Mutations in a minibinder against a Panacea domain protein

The target was an antitoxin SocA-like Panacea domain-containing protein from Bacteroidota.

Target sequence: MNFKIDKSKAINSILYILNVLKGQGIPSDLHKVMKLLYFSDREHLVTYGFPITGDTYLKQQFGPVPSFSNYVVKGEEPDFKGIVSKDGIILSTDQQADLDDLSQSEVECLDHAIKKYSQYSFEDLTEISHDHAWNNSDWEIGYDKIAVEGNADGDMLAFINEKILNNNISFS

Starting minibinder: SIEEFLKDLLLKDPEAFFDLLDELMEIRKANGKKSEAIKAIIDIMVELIAKYGDENGADDNLFRPPR

Folding the sequences together gives this model.
């Protein structure tokens, strides 16, 4: 069981990453942006008990990919068309992230992911993201596995697993 | 040239292109990432994706299930 997508958080996380990378002069290629979302969601999950975006992470050939965010950046989400421009695989935007829609903890995790991972090559990002959670998944990478990958401590891991279980019970 | 072959592969058979890329990265990783020759090929492939990857939707293959 996974968390539910928060479309506003996903949109503004994408925009925030693009805004910061542009200011740093780092090309915002499609692959890099998807991995930065993964790493930031992982950190927020294990630090605070829930992800930033709650996107669905798929096991893809070159690492985890957030499904809704992927559709957004490719212009395939009708409600969010035009917020991200794509030239080849390079993403850009003319819009600023609405920081009223991202909490301080969410911005902190986005900044940490960008600082730690934004300079890695395609090859290195792929290798880093071919992690234990990715290797031990079939089609979808559950947030329980992402939490283990992020080194959630025993109390936090129990909390995350209980939230996941309670979501299943609530719908039965 | 190797670059011309790889560009042609990306445009005509993108699945094979991305499978080759994945394989080269696995081979390089298995050798402690020491091969500069394989790294050079990987770097060429990454440049080709950046330049031509949107043609005929070839870059959709970045986001498909593993082999």
């Amino acid at each position: 069981m996974n968390f539910k997508i928060d479309k506003s958080k996903a949109i503004n996380s994408i925009l925030y990453i693009l805004n910061v990378l542009k200011g740093q002069g780092i090309p915002s290629d499609l692959h890099k942006v998807m991995k930065l979302l993964y790493f930031s969601d992982r950190e927020h999950l294990v630090t605070y008990g829930f992800p930033i975006t709650g996107d669905t992470y798929l096991k893809q050939q070159f690492g985890p990919v957030p499904s809704f965010s992927n559709y957004v950046v490719k212009g395939e989400e009708p409600d969010f068309k035009g917020i991200v421009s794509k030239d080849g695989i390079i993403l850009s935007t003319d819009q600023q992230a609405d920081l009223d829609d991202l909490s301080q903890s969410e911005v902190e995790c986005l900044d940490h992911a960008i600082k730690k991972y934004s300079q890695y090559s395609f090859e290195d990002l792929t290798e880093i993201s071919h992690d234990h959670a990715w290797n031990n998944s079939d089609w979808e990478i559950g947030y329980d596995k992402i939490a283990v990958e992020g080194n959630a401590d025993g109390d936090m891991l129990a909390f995350i697993n209980e939230k996941i279980l309670n979501n299943n019970i609530s719908f039965s | 040239s190797i670059e011309e072959f790889l560009k042609d592969l990306l445009l005509k058979d993108p699945e094979a292109f991305f499978d080759l890329l994945d394989e080269l990265m696995e081979i390089r990783k298995a050798n402690g990432k020491k091969s500069e020759a394989i790294k050079a090929i990987i770097d060429i492939m990454v440049e080709l994706i950046a330049k031509y990857g949107d043609e005929n939707g070839a870059d959709d293959n970045l986001f498909r299930p593993p082999r």

All structures and changes in binding described here came from computation, not measurement.

The first variant, A37E, ranked better than the starting design and became the current lead. Position 37, in the binder's third helix, made no lasting contact with the target as either alanine or glutamate, so the contacts did not explain the gain.

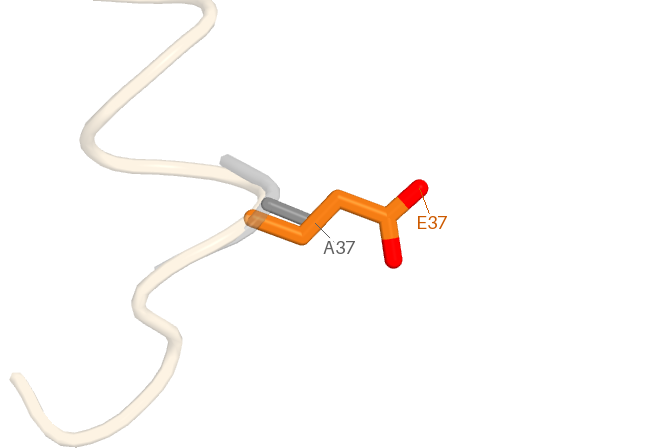
A37E, with the old side chain gray and the new one orange; target residues, blue in other close-ups, are too distant to be drawn. The close-ups each come from a single predicted structure, whose polar contacts are dashed; only those that persist from model to model count as bonds in the text.

Adding M25I and D54S increased predicted affinity, and both were carried forward. In helix 2, the methionine had lain against target F62, F122, E123 and T126; isoleucine exchanged F62 for E127, and binder K33 also settled against E127. In helix 3, S54 only grazed target G88, where the aspartate had rested. A less flexible side chain at 25 may have helped, but neither mutation was tested alone.

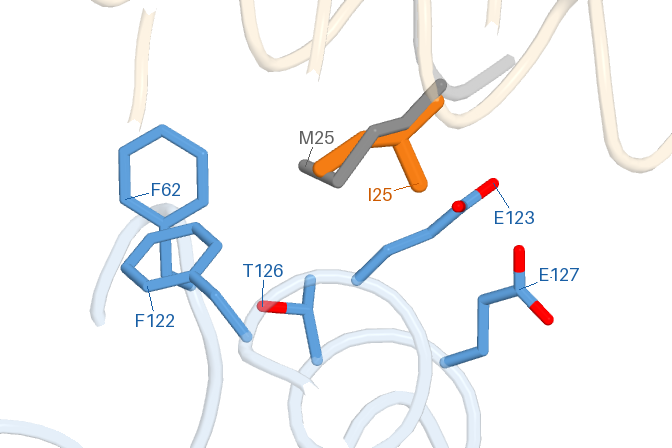
M25I beside target F62, F122, E123, T126 and E127.

L21I, E26K and R64Y together ranked worse than the current lead. I21 still met target F62 and F122, but K26 lost the glutamate's hydrogen bond to target H130. In the binder's C-terminal loop, Y64 turned to target Y71, K74 and E76, giving up backbone hydrogen bonds to Q60 and Q61, while binder P66 left target K59 and Q60. The new contacts may not have made up for displacing the loop.

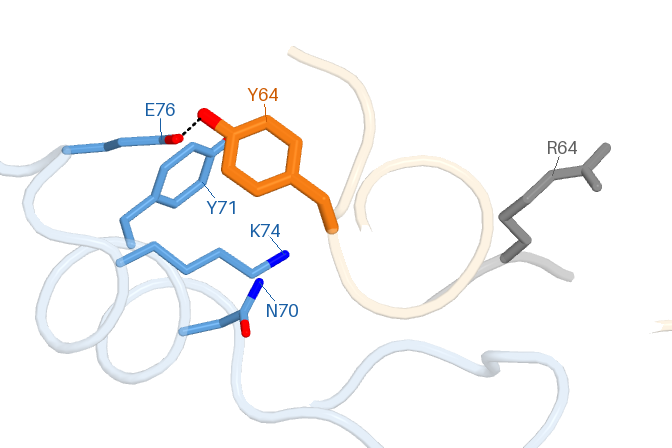
R64Y near target N70, Y71, K74 and E76, with the old binder overlaid on the new pose.

The pairing of F18M with F63E was predicted to weaken binding. M18 kept the contact with target F62. Binder F63 had occupied a largely hydrophobic site formed by target L30, M34 and V65, and glutamate stayed there, adding a hydrogen bond to H31 and a salt bridge to K35 as neighboring loop contacts shifted. Stripping water from the carboxylate plausibly cost more than these bonds returned.

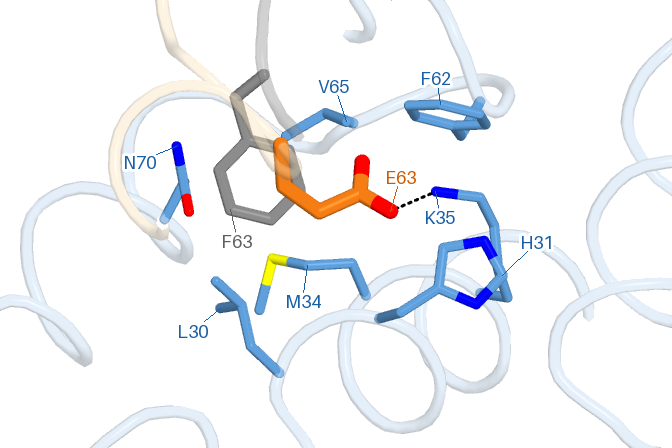
F63E among target L30, H31, M34, K35, F62, V65 and N70.

I2L left predicted affinity about the same and was not adopted. Neither side chain at this helix 1 position engaged the target consistently.

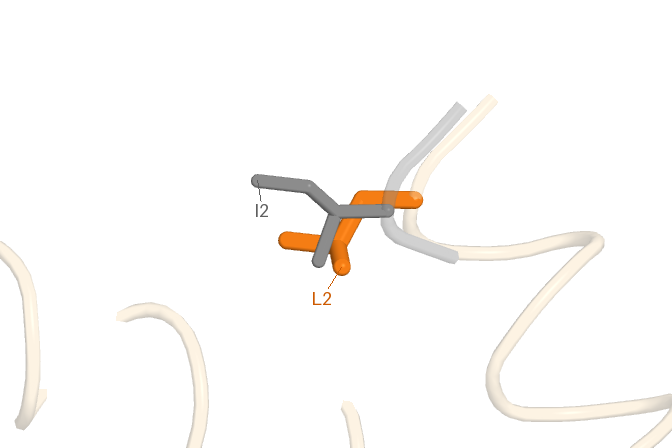
I2L, with no target residue near enough to be drawn.

With L62V, predicted affinity decreased. The leucine in helix 4 had reached target F62 and F122, whereas valine only brushed target F62. It was probably too short to cover this aromatic patch.

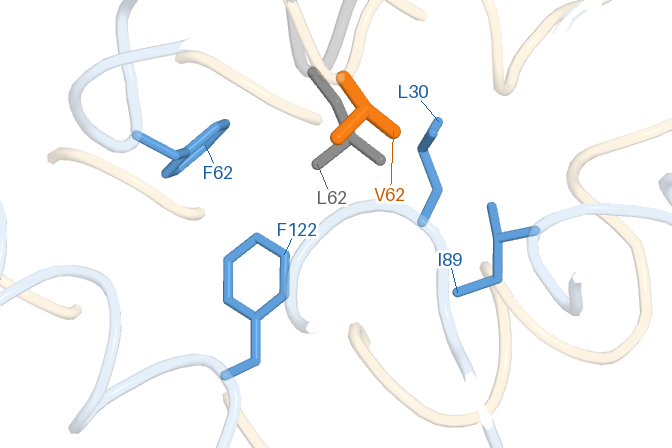
Binder L62V with target L30, F62, I89 and F122.

The next variant combined D19E, E26I and I42L, and it ranked worse. E19 preserved the hydrogen bond to target Q61, and L42 still leaned on target E123. The clearest loss was the hydrogen bond from binder E26 to target H130, which isoleucine could not make, although a subtly poorer fit at 19 or 42 could also have contributed.

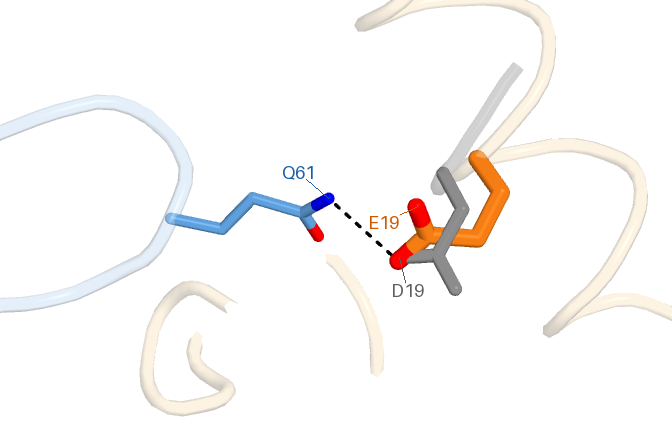
D19E next to target Q61.

Predicted affinity fell with F18L and D59Q. L18 remained against target F62. In helix 4, Q59 touched target G88 and I89 but lacked the charge for the aspartate's salt bridge to K86, and binder I49 lost contact with I89. That ion pair may have helped hold this edge of the interface in place.

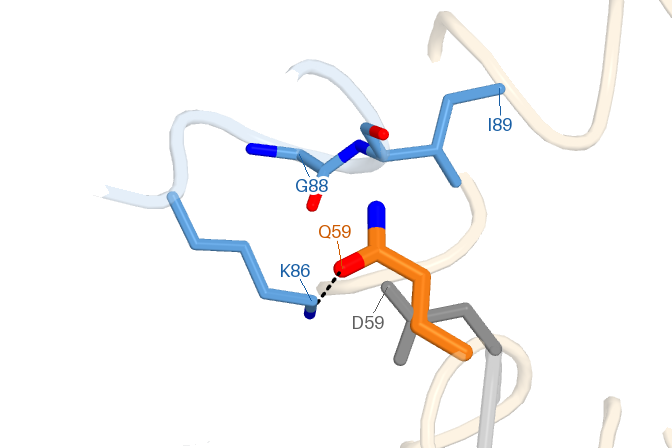
D59Q with target K86, G88 and I89.

D22M ranked about level with the current lead and was not kept. The helix 2 aspartate had contacted target Q61 and F62, and methionine extended this to T126 and H130. Touching more of the target was not in itself enough to improve the prediction.

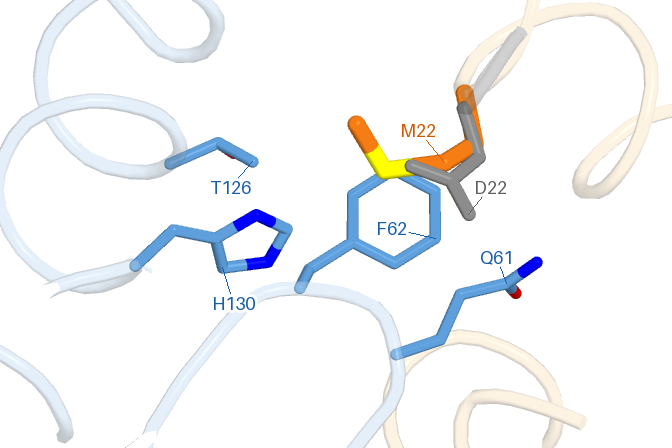
D22M alongside target Q61, F62, T126 and H130.

A variant carrying L21A, K33V and I49V ranked far worse. It could not be placed on the target with confidence, so its contacts were unknown. In the current lead, L21 had met target F62 and F122, K33 had formed salt bridges with target D124 and E127, and I49 had covered target I89. Shortening all three probably removed support from several parts of the interface at once.

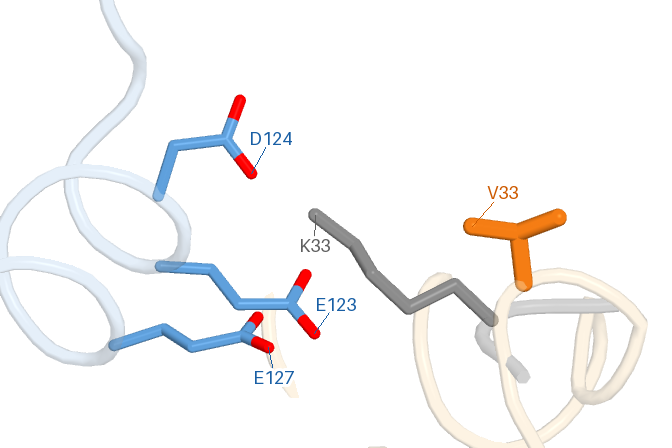
K33V with target E123, D124 and E127.

On its own, I42T was predicted to weaken binding. The helix 3 isoleucine had rested against target E123, which threonine scarcely reached, and binder L62 lost its contact with target F62. Although the neighbor was a glutamate, this position seemed to need bulk, perhaps to pack along the nonpolar stem of that side chain.

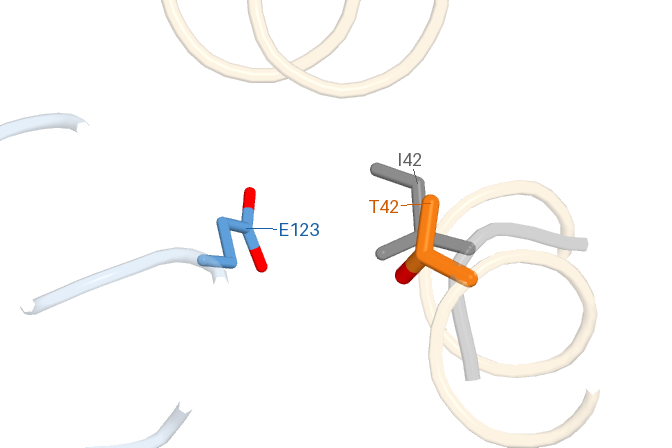
I42T beside target E123.

I2L, A50V and N61Y together increased predicted affinity, and this variant became the current lead. In helix 3, A50 had touched only target I89, while valine also reached I90. Y61 lost the asparagine's marginal contact with target Q61, and L2 again had no stable partner. Fuller hydrophobic packing at 50 was the likeliest explanation, given that I2L alone had been neutral, but it could not be separated from an effect of Y61.

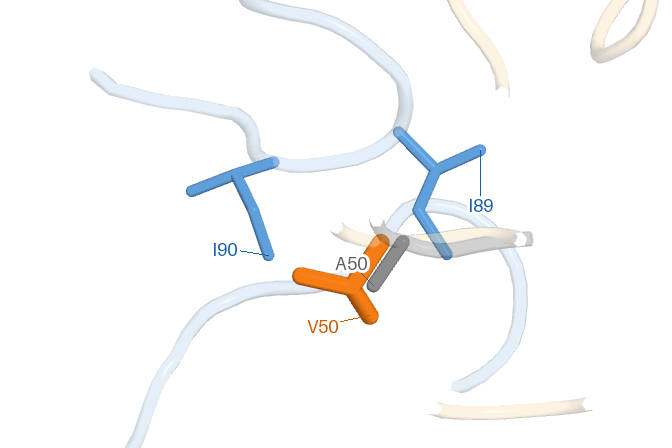
A50V with target I89 and I90.

Against this new lead, D19H, F63L and R67D caused a large decrease in predicted affinity. Binder F63 had been surrounded by target L30, H31, M34, V65 and N70; leucine retained only V65. H19 lost the hydrogen bond to target Q61, and D67 lost the terminal arginine's faint contact with it. An underfilled hydrophobic site and a looser hold on Q61 probably both contributed.

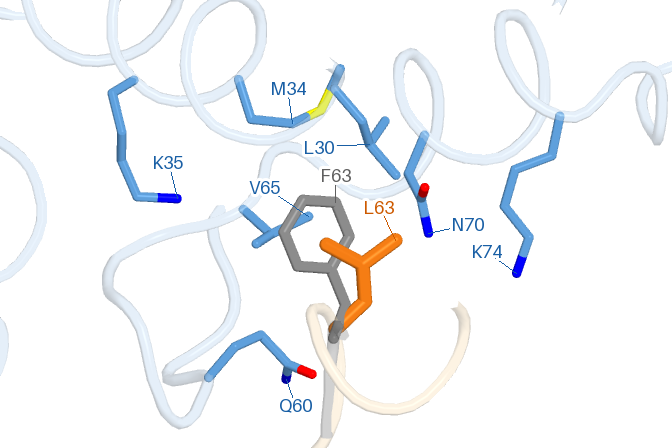
F63L among target L30, M34, K35, Q60, V65, N70 and K74.

The combination of D19N, K33S and R64F ranked far worse. N19 still hydrogen-bonded to target Q61, but S33 lost the salt bridges to target D124 and E127. F64 kept the backbone bond to target Q60 while abandoning Q61 for Y71, and binder P66 again slipped off target K59 and Q60. Binder K34 picked up a salt bridge to E127, apparently too little to compensate.

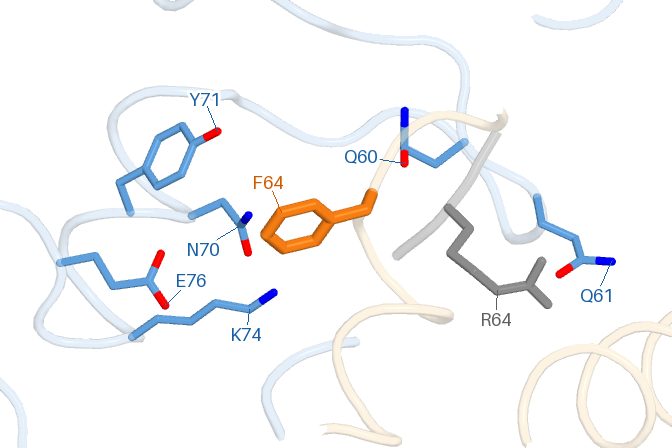
R64F with target Q60, Q61, N70, Y71, K74 and E76.

The single mutation L62F lowered predicted affinity. Leucine had fitted among target L30, F62 and F122; the new ring kept only F122 and moved toward H31, while binder D59 came away from target I89. Since valine had also ranked worse, the site appeared to prefer leucine's size and shape over hydrophobicity alone.

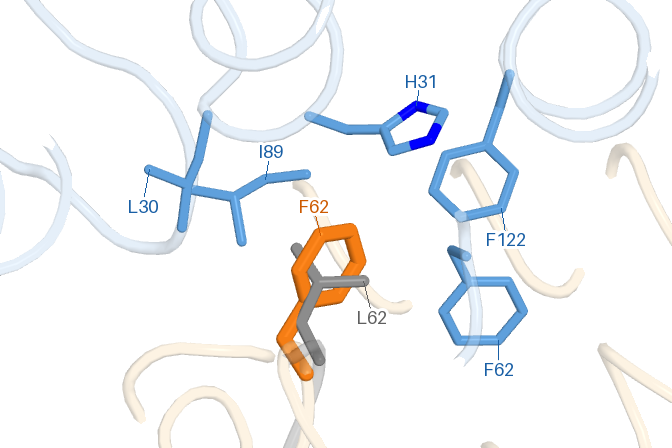
Binder L62F among target L30, H31, F62, I89 and F122.

E26I, K33P and D59E were jointly predicted to weaken binding. E59 maintained the salt bridge to target K86 and the contact with I89, and E26 had been only marginally in touch with target H130 in this lead. That pointed toward P33, which lost the pairing with target D124 and E127 and may also have constrained the loop between helices 2 and 3.

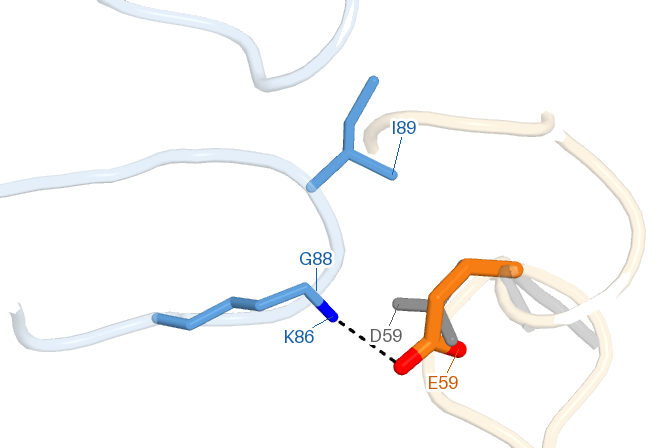
D59E near target K86, G88 and I89.

Introducing K33M with D59N gave a variant that ranked worse. M33 lay against target E123 instead of pairing with D124 and E127, and N59 stayed on target I89 without the salt bridge to K86. Binder F63 also lost contact with target H31. Both mutations roughly preserved size while removing charge, suggesting that charge mattered at one or both positions.

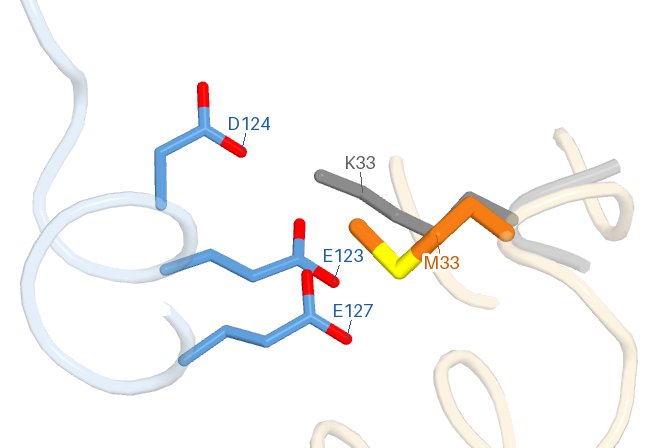
K33M beside target E123, D124 and E127.

With F18W and P66E, predicted affinity dropped sharply. W18 still met target F62. Binder P66 had nestled against target K59, Q60, Q61 and W134, whereas glutamate found no lasting partner; farther away, binder V50 and D59 lost their packing against target I90 and I89, respectively. Losing proline's compact ring and backbone restraint was the likelier cause, though the bulkier tryptophan could have played a part.

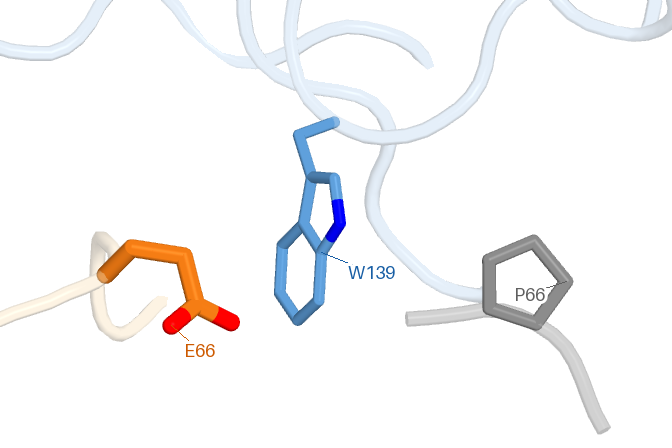
P66E with target W139, the old binder overlaid on the new pose.

The best design overall was the lead produced by I2L, A50V and N61Y, which also carried A37E, M25I and D54S. It ranked far better than the start, and its interface was predicted with confidence.

Final sequence: SLEEFLKDLLLKDPEAFFDLLDELIEIRKANGKKSEEIKAIIDIMVELIVKYGSENGADDYLFRPPR

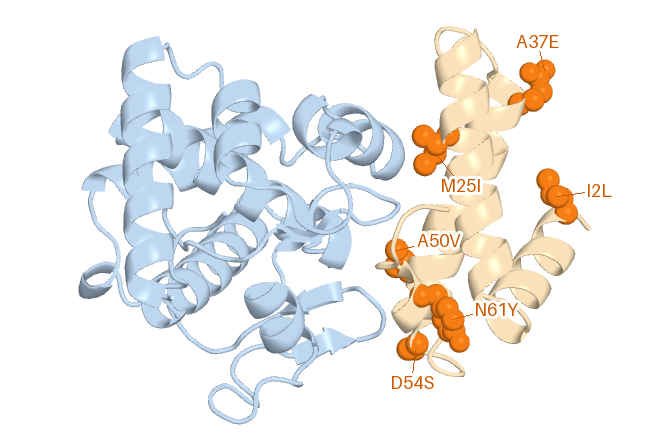
The final complex, with the target pale blue, the binder pale orange and side chains that differ from the start as orange spheres.

Overall, the predictions favored closely fitted hydrophobic side chains. On the binder, that meant phenylalanine at 63 for the site around target L30, M34 and V65, leucine at 62 against target F62 and F122, and a bulky residue at 42 beside target E123. Binder F18, L21, I25 and V46 completed the cover of the target's aromatic patch, while I49 and V50 covered the region of target I89 and I90.

Around this core, they favored a positive residue at binder position 33 for target D124 and E127, an acid at 59 for target K86, and a hydrogen-bonding group at 19 for target Q61, with binder R64 and P66 holding the tail along target Q60 and Q61. These preferences were less certain, since they came from combined mutations. The changes to avoid, by these predictions, were resizing 62, a small polar residue at 42, a smaller or charged residue at 63, aromatics at 64, replacing the proline at 66, and removing the charges at 33 and 59.